Designing a nanobody against an archaeal archemetzincin

The target is archemetzincin from a Thermoprotei archaeon, possibly a single domain of the protein: MKYIRSNVMKSIEVSIEISEKIFQLRNEFLNKSRNQYLAEPIFYSLGKIINGYDRVLGIADIDAYSYGYNFIFGIAGYRIALVFLKRLRPEFWGEEHDKHKFLKRILKECLHELGHTFGLRHCRNPRCVMKFSNTIMDTDFKRAAFCINCSRRLEVSGIKVYSKIV

The starting binder is a 122-residue nanobody (VHH): QVQLQESGGGLVQAGGSLRLSCAASGTISSFNFAGWYRQAPGKERELVASIYGDLAPDYADSVKGRFTISRDNAKNTVYLQMNSLKPEDTAVYYCAVGRGALSGDPLIEEYWGQGTQVTVSS

In silico complex, binder last:
Amino acid sequence: MKYIRSNVMKSIEVSIEISEKIFQLRNEFLNKSRNQYLAEPIFYSLGKIINGYDRVLGIADIDAYSYGYNFIFGIAGYRIALVFLKRLRPEFWGEEHDKHKFLKRILKECLHELGHTFGLRHCRNPRCVMKFSNTIMDTDFKRAAFCINCSRRLEVSGIKVYSKIV
Amino acid sequence: QVQLQESGGGLVQAGGSLRLSCAASGTISSFNFAGWYRQAPGKERELVASIYGDLAPDYADSVKGRFTISRDNAKNTVYLQMNSLKPEDTAVYYCAVGRGALSGDPLIEEYWGQGTQVTVSS
Repeated sequence: MKYIRSNVMKSIEVSIEISEKIFQLRNEFLNKSRNQYLAEPIFYSLGKIINGYDRVLGIADIDAYSYGYNFIFGIAGYRIALVFLKRLRPEFWGEEHDKHKFLKRILKECLHELGHTFGLRHCRNPRCVMKFSNTIMDTDFKRAAFCINCSRRLEVSGIKVYSKIV
Repeated sequence: QVQLQESGGGLVQAGGSLRLSCAASGTISSFNFAGWYRQAPGKERELVASIYGDLAPDYADSVKGRFTISRDNAKNTVYLQMNSLKPEDTAVYYCAVGRGALSGDPLIEEYWGQGTQVTVSS
């Protein structure tokens, strides 16, 4: 968590407080036939704990899906974002253990979902963190940075961007 | 696009009851999420009660046992029954419906009402 906090703060000007609150997943959220959690009810449940913060980023070590998707790396809406870790692990894809690759994937997904909470949509630039990742390879190809256009949109919203790509 | 309009707010004495209604301008059956939020002066908007699909309703701890959410998809309406009201329940109450985006990315699509004032006097 400290790695993710520090690297988000290096990319954009925000205050981050790490919460020790444990969010319990209801059994009804688990689709047993898929062995995956449905993301939407988890997302809405965070609405009960957002008080006192501008935004909440939830991180869950589970495999999740949304209707119409076989899996998702994250989901976002108004002031709430979720990142799901299970498929970001190299081991999930049959790769060797690689802590740095795992942390970099987490950072990219956190920046992506936080970008949505600030009003950003998906970007067409394949190197921009706001590019939609259909596969883990798309996540590996994009950088943990906003392109110039997405950076300008964040700055119009009052969010200063420290690292950018072209 | 769906427009939501809350009604049923007002002034009530502590211990009393109110029933809030949220009428939608369009079909809400495709929205798995329906919820009531509230915002007291100087505080952030918080989720008070919600329904997601066929799951059991979910409530904030401060209202459990006193508030009941329901929805009627045929009437495109969401309800909040508020019993045993306390001065702490004084807030603007907002109705919302939501779903995952259907346009090929996992974004939450939400629509909000304009809010209705509930004031609970001691």

The site includes helical target residues such as Phe43, Tyr44, Lys48 and His116, a strand from Gly74 to Gly77, and loop residues such as Tyr69, Arg121 and His122. The binder's CDR3 lies against the strand and nearby loops, while its CDR1, CDR2 and part of its framework meet the helix bearing Tyr44. Numbering runs sequentially along each chain and follows no antibody scheme.

All structures and binding effects here are computed from modelled interfaces, and none is measured. Each variant is built on and compared with the working design, the best one so far.

1. What does p.Phe33Tyr do in the binder's CDR1? Predicted binding is reduced. Phe33 rests against the target's Tyr44, and tyrosine keeps the ring while adding a hydroxyl. That polar group may be hard to accommodate in this setting, but the variant cannot be placed reliably on the target, so the cause is uncertain. Phe33 stays.

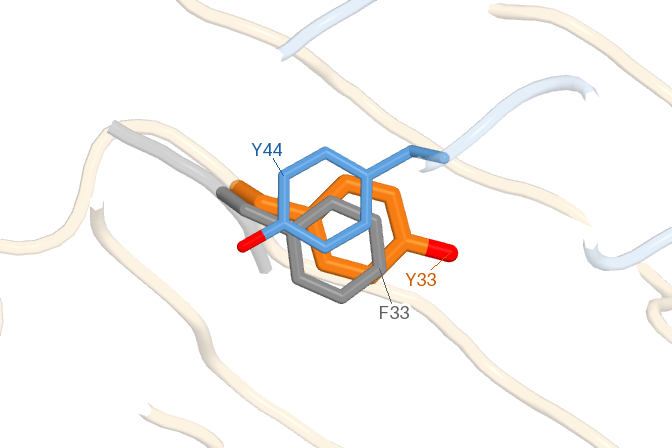
The p.Phe33Tyr replacement beside target Tyr44, with the old side chain in gray, the new one in orange and target residues in blue. In every panel, a dashed line is a polar contact in that particular model; a bond that most other predictions lack is treated as absent in the text.

2. How does p.Tyr52Ile in CDR2 fare? It is computed to be unfavorable. The binder's Tyr52 spans target Leu38, Glu40, Pro41 and Tyr44. A shorter, branched isoleucine probably cannot cover the same surface as a flat ring, although no dependable model of the new contacts emerges. Tyr52 is retained.

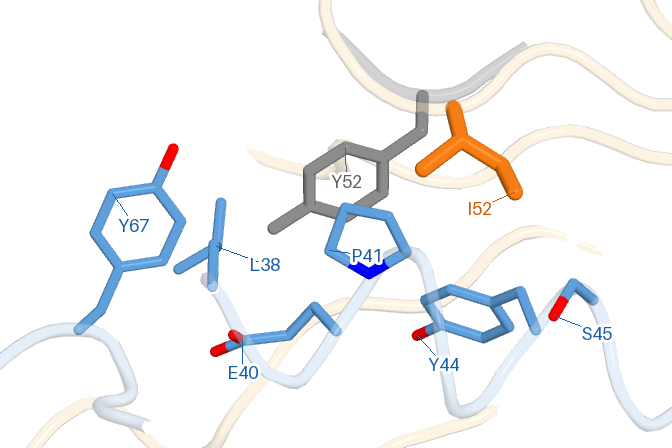
The p.Tyr52Ile replacement with target Leu38, Glu40, Pro41, Tyr44, Ser45 and Tyr67.

3. What follows from combining p.Phe33Ile, p.Tyr59Leu and p.Arg99Ile, one in each CDR? The variant is expected to be a weaker binder. In the working design, Phe33 touches target Tyr44, Arg99 makes a backbone hydrogen bond to that residue, and Tyr59 only grazes target Lys48. Altering two partners of Tyr44 could loosen that region, but the variant's position is uncertain and no single replacement can be blamed. None is kept.

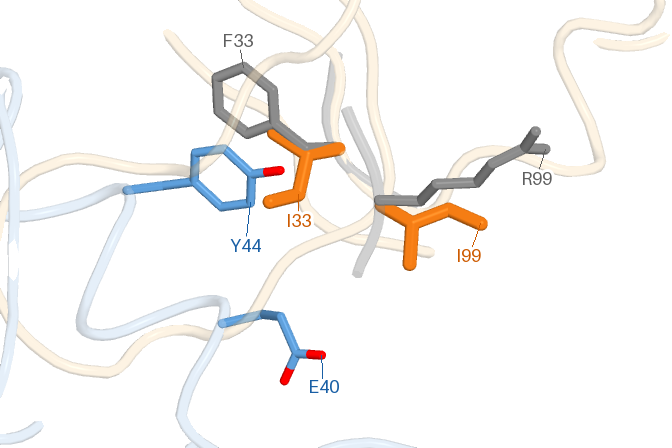
The p.Phe33Ile and p.Arg99Ile replacements near target Glu40 and Tyr44, with the variant laid onto the earlier design's pose.

4. What happens with p.Gly98Phe and p.Asp105Asn in CDR3? Predicted affinity decreases. Gly98 scarcely reaches target Tyr44, while Asp105 lies against target His122, hydrogen-bonds to it and makes a backbone hydrogen bond to target Tyr69. A large ring may crowd the space at 98, and asparagine removes the charge at 105. With no reliable arrangement for the variant, these effects cannot be separated, and both replacements are dropped.

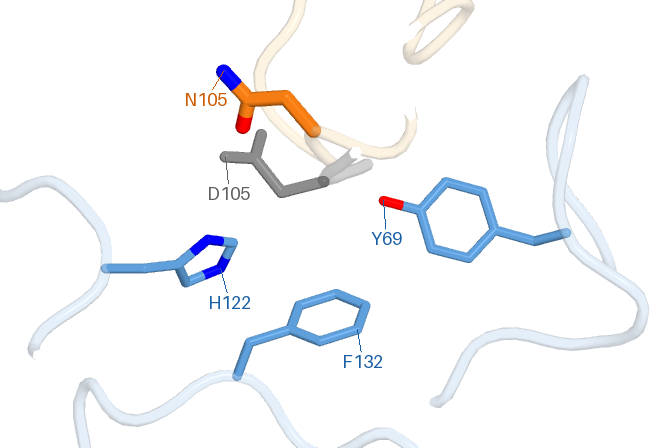
The p.Asp105Asn replacement with target Tyr69, His122 and Phe132.

5. What is the effect of p.Leu55Arg in CDR2 with p.Pro106Glu and p.Glu110Ile in CDR3? Predicted binding is greatly reduced. Leu55 normally meets target Glu28, Phe29 and Pro41. Pro106 nestles among target Tyr69, Ile72, Ile75 and Phe132, and Glu110 touches target Tyr44. Putting charges into two largely nonpolar contacts is a plausible cause, though the new contacts cannot be established. The working design stands.

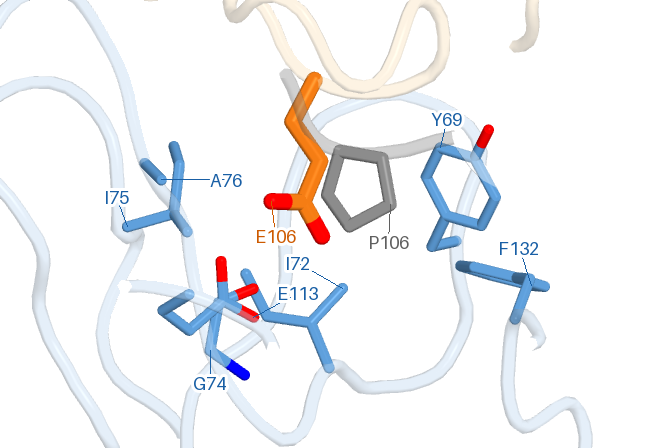
The p.Pro106Glu replacement with target residues including Tyr69, Ile72, Ile75, Glu113 and Phe132.

6. What does p.Pro106Leu do by itself? Predicted affinity increases. Leucine keeps proline's contacts with target Tyr69, Ile72 and Phe132, gives up Ile75, and gains a main-chain hydrogen bond with target Ala76. Proline has no backbone NH to donate, so leucine probably helps by pairing with the target strand while still supplying a nonpolar side chain. The gain comes despite the loss of the backbone bond from the binder's Asp105 to Tyr69. This variant becomes the working design.

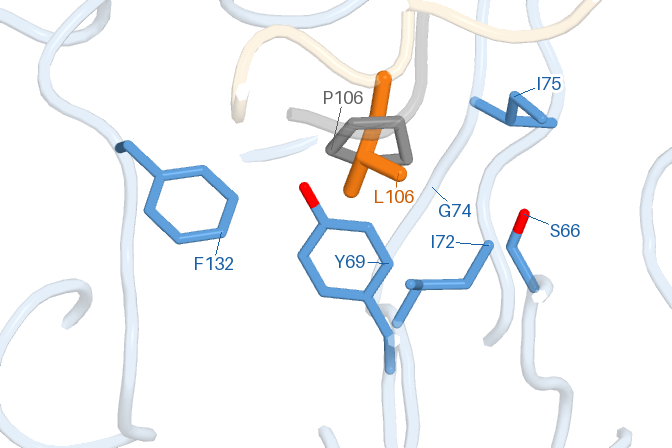
The p.Pro106Leu replacement with target Ser66, Tyr69, Ile72, Gly74, Ile75 and Phe132.

7. With Leu106 in place, how does p.Phe33Tyr fare? It is again computed to be unfavorable. Phe33 still leans on target Tyr44, and the tyrosine version again has no trustworthy placement, so the contacts offer no explanation. The working design keeps phenylalanine.

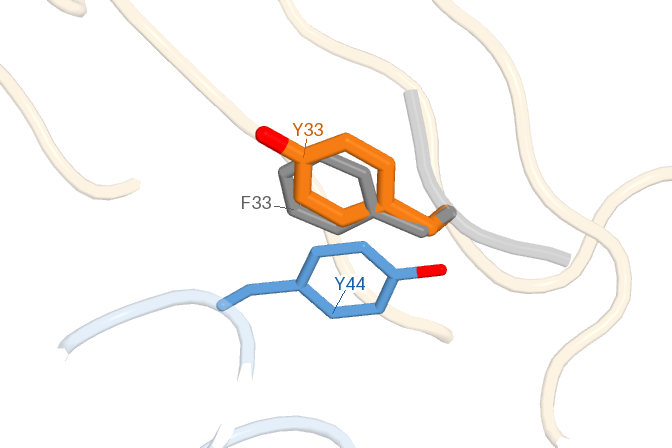
The p.Phe33Tyr replacement and target Tyr44.

8. What comes of the consecutive CDR3 replacements p.Ser103Tyr, p.Gly104Asn and p.Asp105Leu? Predicted binding is reduced. In the working design, Ser103 brushes target Tyr69 and the Gly104 backbone hydrogen-bonds to target His122. Asp105 also bonds to His122 and forms a salt bridge with target Arg121. The variant removes that acid and trades a flexible glycine and a small serine for larger residues, which might distort the loop. Its binding mode is unresolved, and it is set aside.

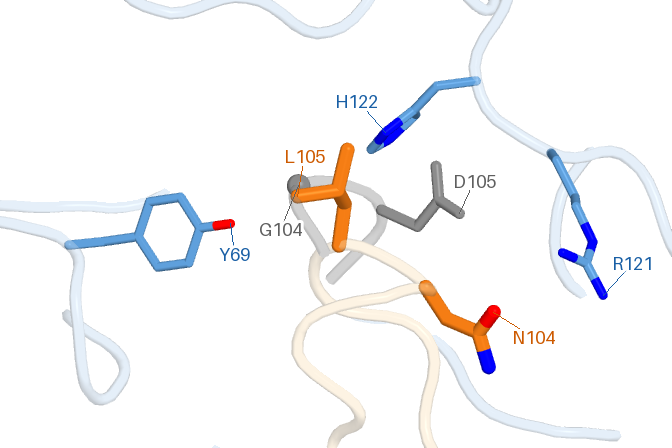
The p.Asp105Leu and p.Gly104Asn replacements with target Tyr69, Arg121 and His122.

9. How do p.Tyr52Leu, p.Gly98Arg and p.Leu107Tyr act together? The variant is expected to be a much weaker binder. It gives up the ring at 52, which now covers target Tyr67 as well as Leu38, Glu40, Pro41 and Tyr44. It also puts a long, charged side chain at 98, close to Tyr44, and enlarges residue 107, which sits against target Ala76 and His116. The first two changes echo the losses in variants 2 and 4, but without a dependable structure the blame cannot be divided. All are discarded.

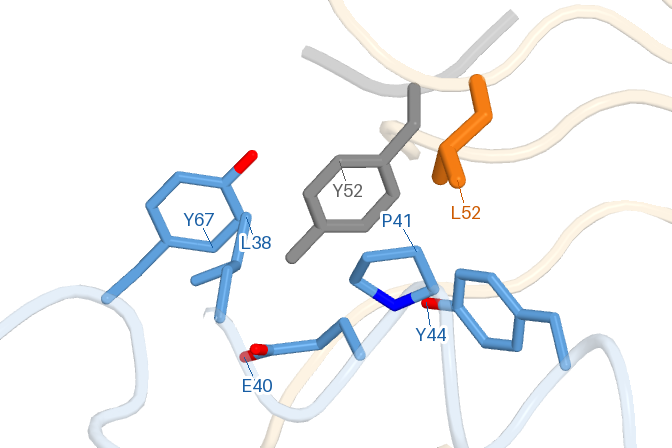
The p.Tyr52Leu replacement with target Leu38, Glu40, Pro41, Tyr44 and Tyr67.

10. What results from p.Asp105Ser, p.Leu106Ile and p.Ile108Met? Predicted affinity decreases sharply. Leu106 and Ile108 both pair through their backbones with target Ala76, and the Ile108 side chain fits against target Phe43, Tyr44 and Ile75. Isoleucine branches nearer the backbone than leucine, and methionine is longer and more flexible than isoleucine, so these mild-looking swaps may upset a close fit. Serine also forfeits the salt bridge to target Arg121. The variant's placement is too uncertain to test either idea, and it is not kept.

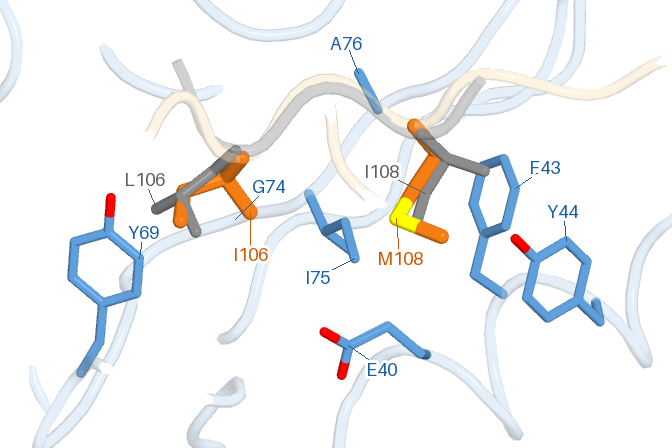
The p.Ile108Met and p.Leu106Ile replacements with target residues including Phe43, Tyr44, Tyr69, Ile75 and Ala76.

11. What do p.Gly98Ala and p.Glu110Phe do in CDR3? Predicted binding is improved. Alanine's methyl group settles against target Tyr44, which glycine hardly reached. Where Glu110 only skimmed target Phe43, Phe110 meets Phe43, Tyr44 and Tyr78, an aromatic patch that should suit a ring better than an acid. The binder also shifts. Its framework Arg45 gains a backbone hydrogen bond to target Arg79 and Glu46 reaches target Asn51, though Glu44 comes near the like charge of target Asp54. The binder's Tyr52 leaves target Leu38, and its Asp58 loses a salt bridge to target Arg26. Neither replacement can take sole credit, and both enter the working design.

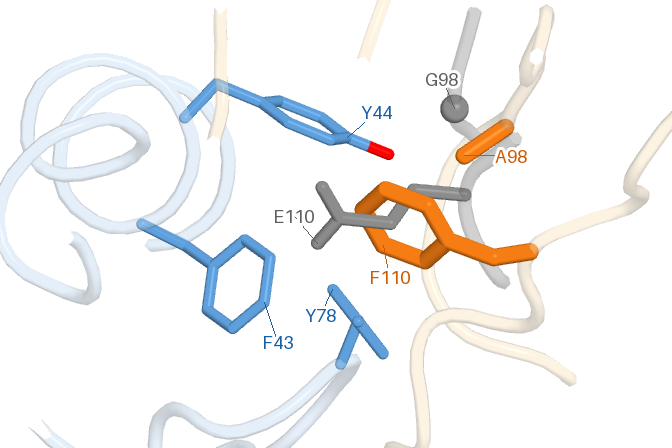
The p.Glu110Phe and p.Gly98Ala replacements with target Phe43, Tyr44 and Tyr78.

12. What is the effect of p.Ser103Ala, p.Asp105Ala and p.Leu107Phe? Predicted binding is essentially unchanged. Residue 103 stays on the fringe of target Tyr69. Ala105 loses aspartate's hydrogen bonds with target His116 and His122 and its salt bridge to Arg121. Phe107 keeps target Ala76 and His116 but trades Arg121 for Gly77. Elsewhere, the binder's Ala101 gains a backbone hydrogen bond to target Glu40, and its Glu109 loses a salt bridge to Arg121. Gains may offset losses, or the Asp105 bonds may matter less than they appear to. The working design stays as it is.

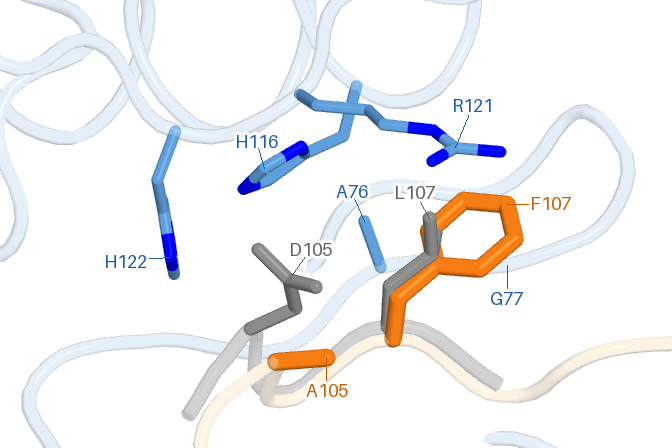
The p.Leu107Phe and p.Asp105Ala replacements with target Ala76, Gly77, His116, Arg121 and His122.

13. What happens with p.Phe33Tyr, p.Asp105Arg and p.Leu107Tyr? The combination is computed to be favorable. Tyr33 keeps the contact with target Tyr44, and Tyr107 lies against target Ala76, Gly77 and His116, much as Phe107 did. Arg105 abandons aspartate's bonds and sits near the like charge of target Arg121, which also loses its salt bridge with the binder's Glu109. In return, the binder's Gly100 gains a backbone hydrogen bond to Tyr44 and its Ile108 reaches target Glu40. CDR3 may sit better overall, but the contacts do not fully explain the gain. Tyr33 lowered predicted affinity twice on its own, so its effect either depends on context or is outweighed here. All three replacements are carried forward.

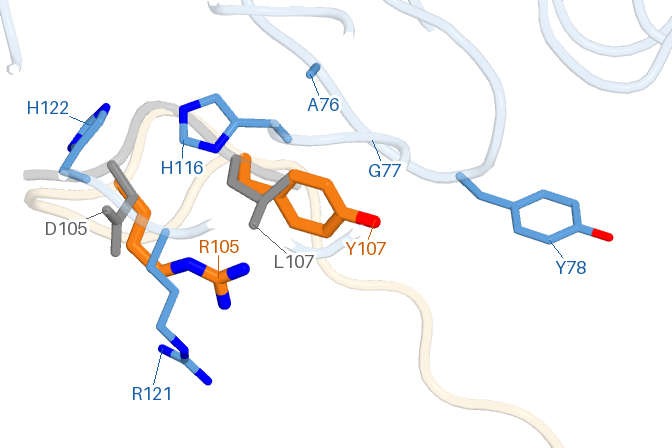
The p.Leu107Tyr and p.Asp105Arg replacements with target Ala76, Gly77, Tyr78, His116, Arg121 and His122.

14. How does p.Tyr33Phe fare alongside p.Leu102Glu in CDR3? Predicted affinity decreases. Either ring at 33 touches target Tyr44, and neither residue at 102 makes a lasting contact with the target. The binder's Lys64 now approaches target Lys48, a possible repulsion, but the contacts otherwise say little about the loss. Because two residues change, this does not establish that tyrosine is preferred at 33. Tyr33 and Leu102 remain.

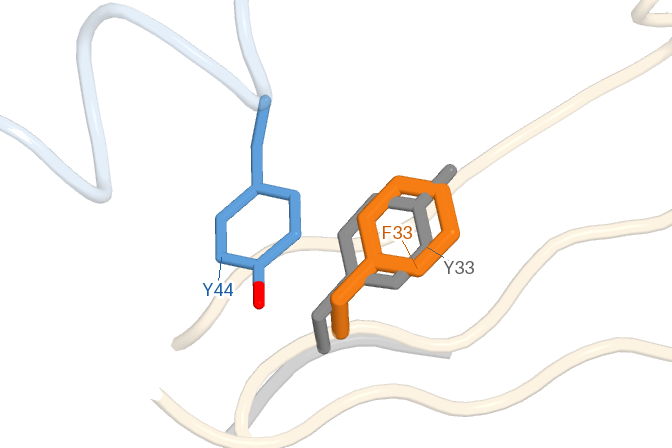
The p.Tyr33Phe replacement beside target Tyr44.

15. What does p.Ala98Ser do? Predicted binding stays about the same. Serine preserves alanine's contact with target Tyr44 and adds a hydrogen bond to it. That bond may only repay the cost of taking a hydroxyl out of water. Ala98 is retained.

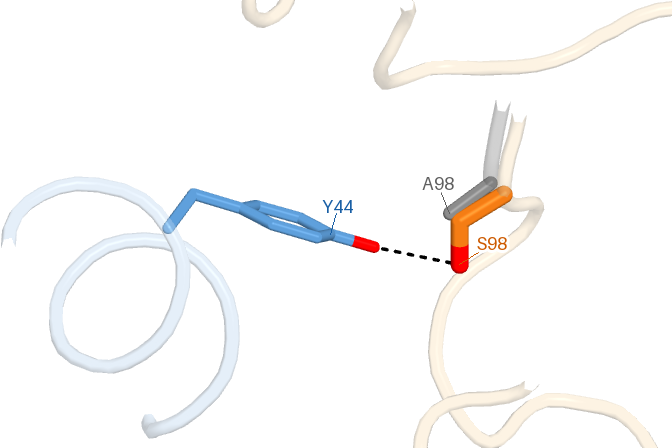
The p.Ala98Ser replacement beside target Tyr44.

The best design overall is variant 13, which carries p.Phe33Tyr, p.Gly98Ala, p.Asp105Arg, p.Pro106Leu, p.Leu107Tyr and p.Glu110Phe. Its interface is modelled with confidence, and it is expected to be a much stronger binder than the starting nanobody.

Its sequence is: QVQLQESGGGLVQAGGSLRLSCAASGTISSFNYAGWYRQAPGKERELVASIYGDLAPDYADSVKGRFTISRDNAKNTVYLQMNSLKPEDTAVYYCAVARGALSGRLYIEFYWGQGTQVTVSS

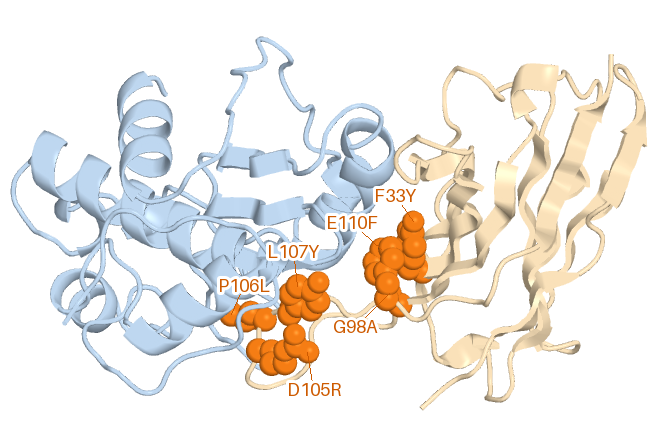
The whole final complex, with the target in pale blue, the binder in pale orange and the side chains that differ from the start as orange spheres.

The predictions favor a binder whose CDR3 pairs with the backbone of target Ala76 through positions 106 and 108. Leucine at 106 fits against target Tyr69, Ile72 and Phe132, and isoleucine at 108 against target Phe43, Tyr44 and Ile75. Leucine over proline at 106 is the only predicted gain traced to a single replacement. An aromatic ring is accommodated at 107, beside target Gly77 and His116.

Target Tyr44 is the other focus. The predictions favor surrounding it with tyrosine at binder position 52, a ring at 33, a small alanine or serine at 98, and phenylalanine at 110, which also reaches target Phe43 and Tyr78. At the edges, the final design keeps Leu55 against target Phe29 and a salt bridge from Asp58 to target Lys48. Position 105 does not need an acid, although arginine's own contribution is unknown.

The clearest replacement to avoid is isoleucine for Tyr52. Bulky residues at 98, charges at 55 or 106, and reshaped side chains at 106 and 108 also accompany lower predicted affinity, but only in combinations, so those cautions are less certain.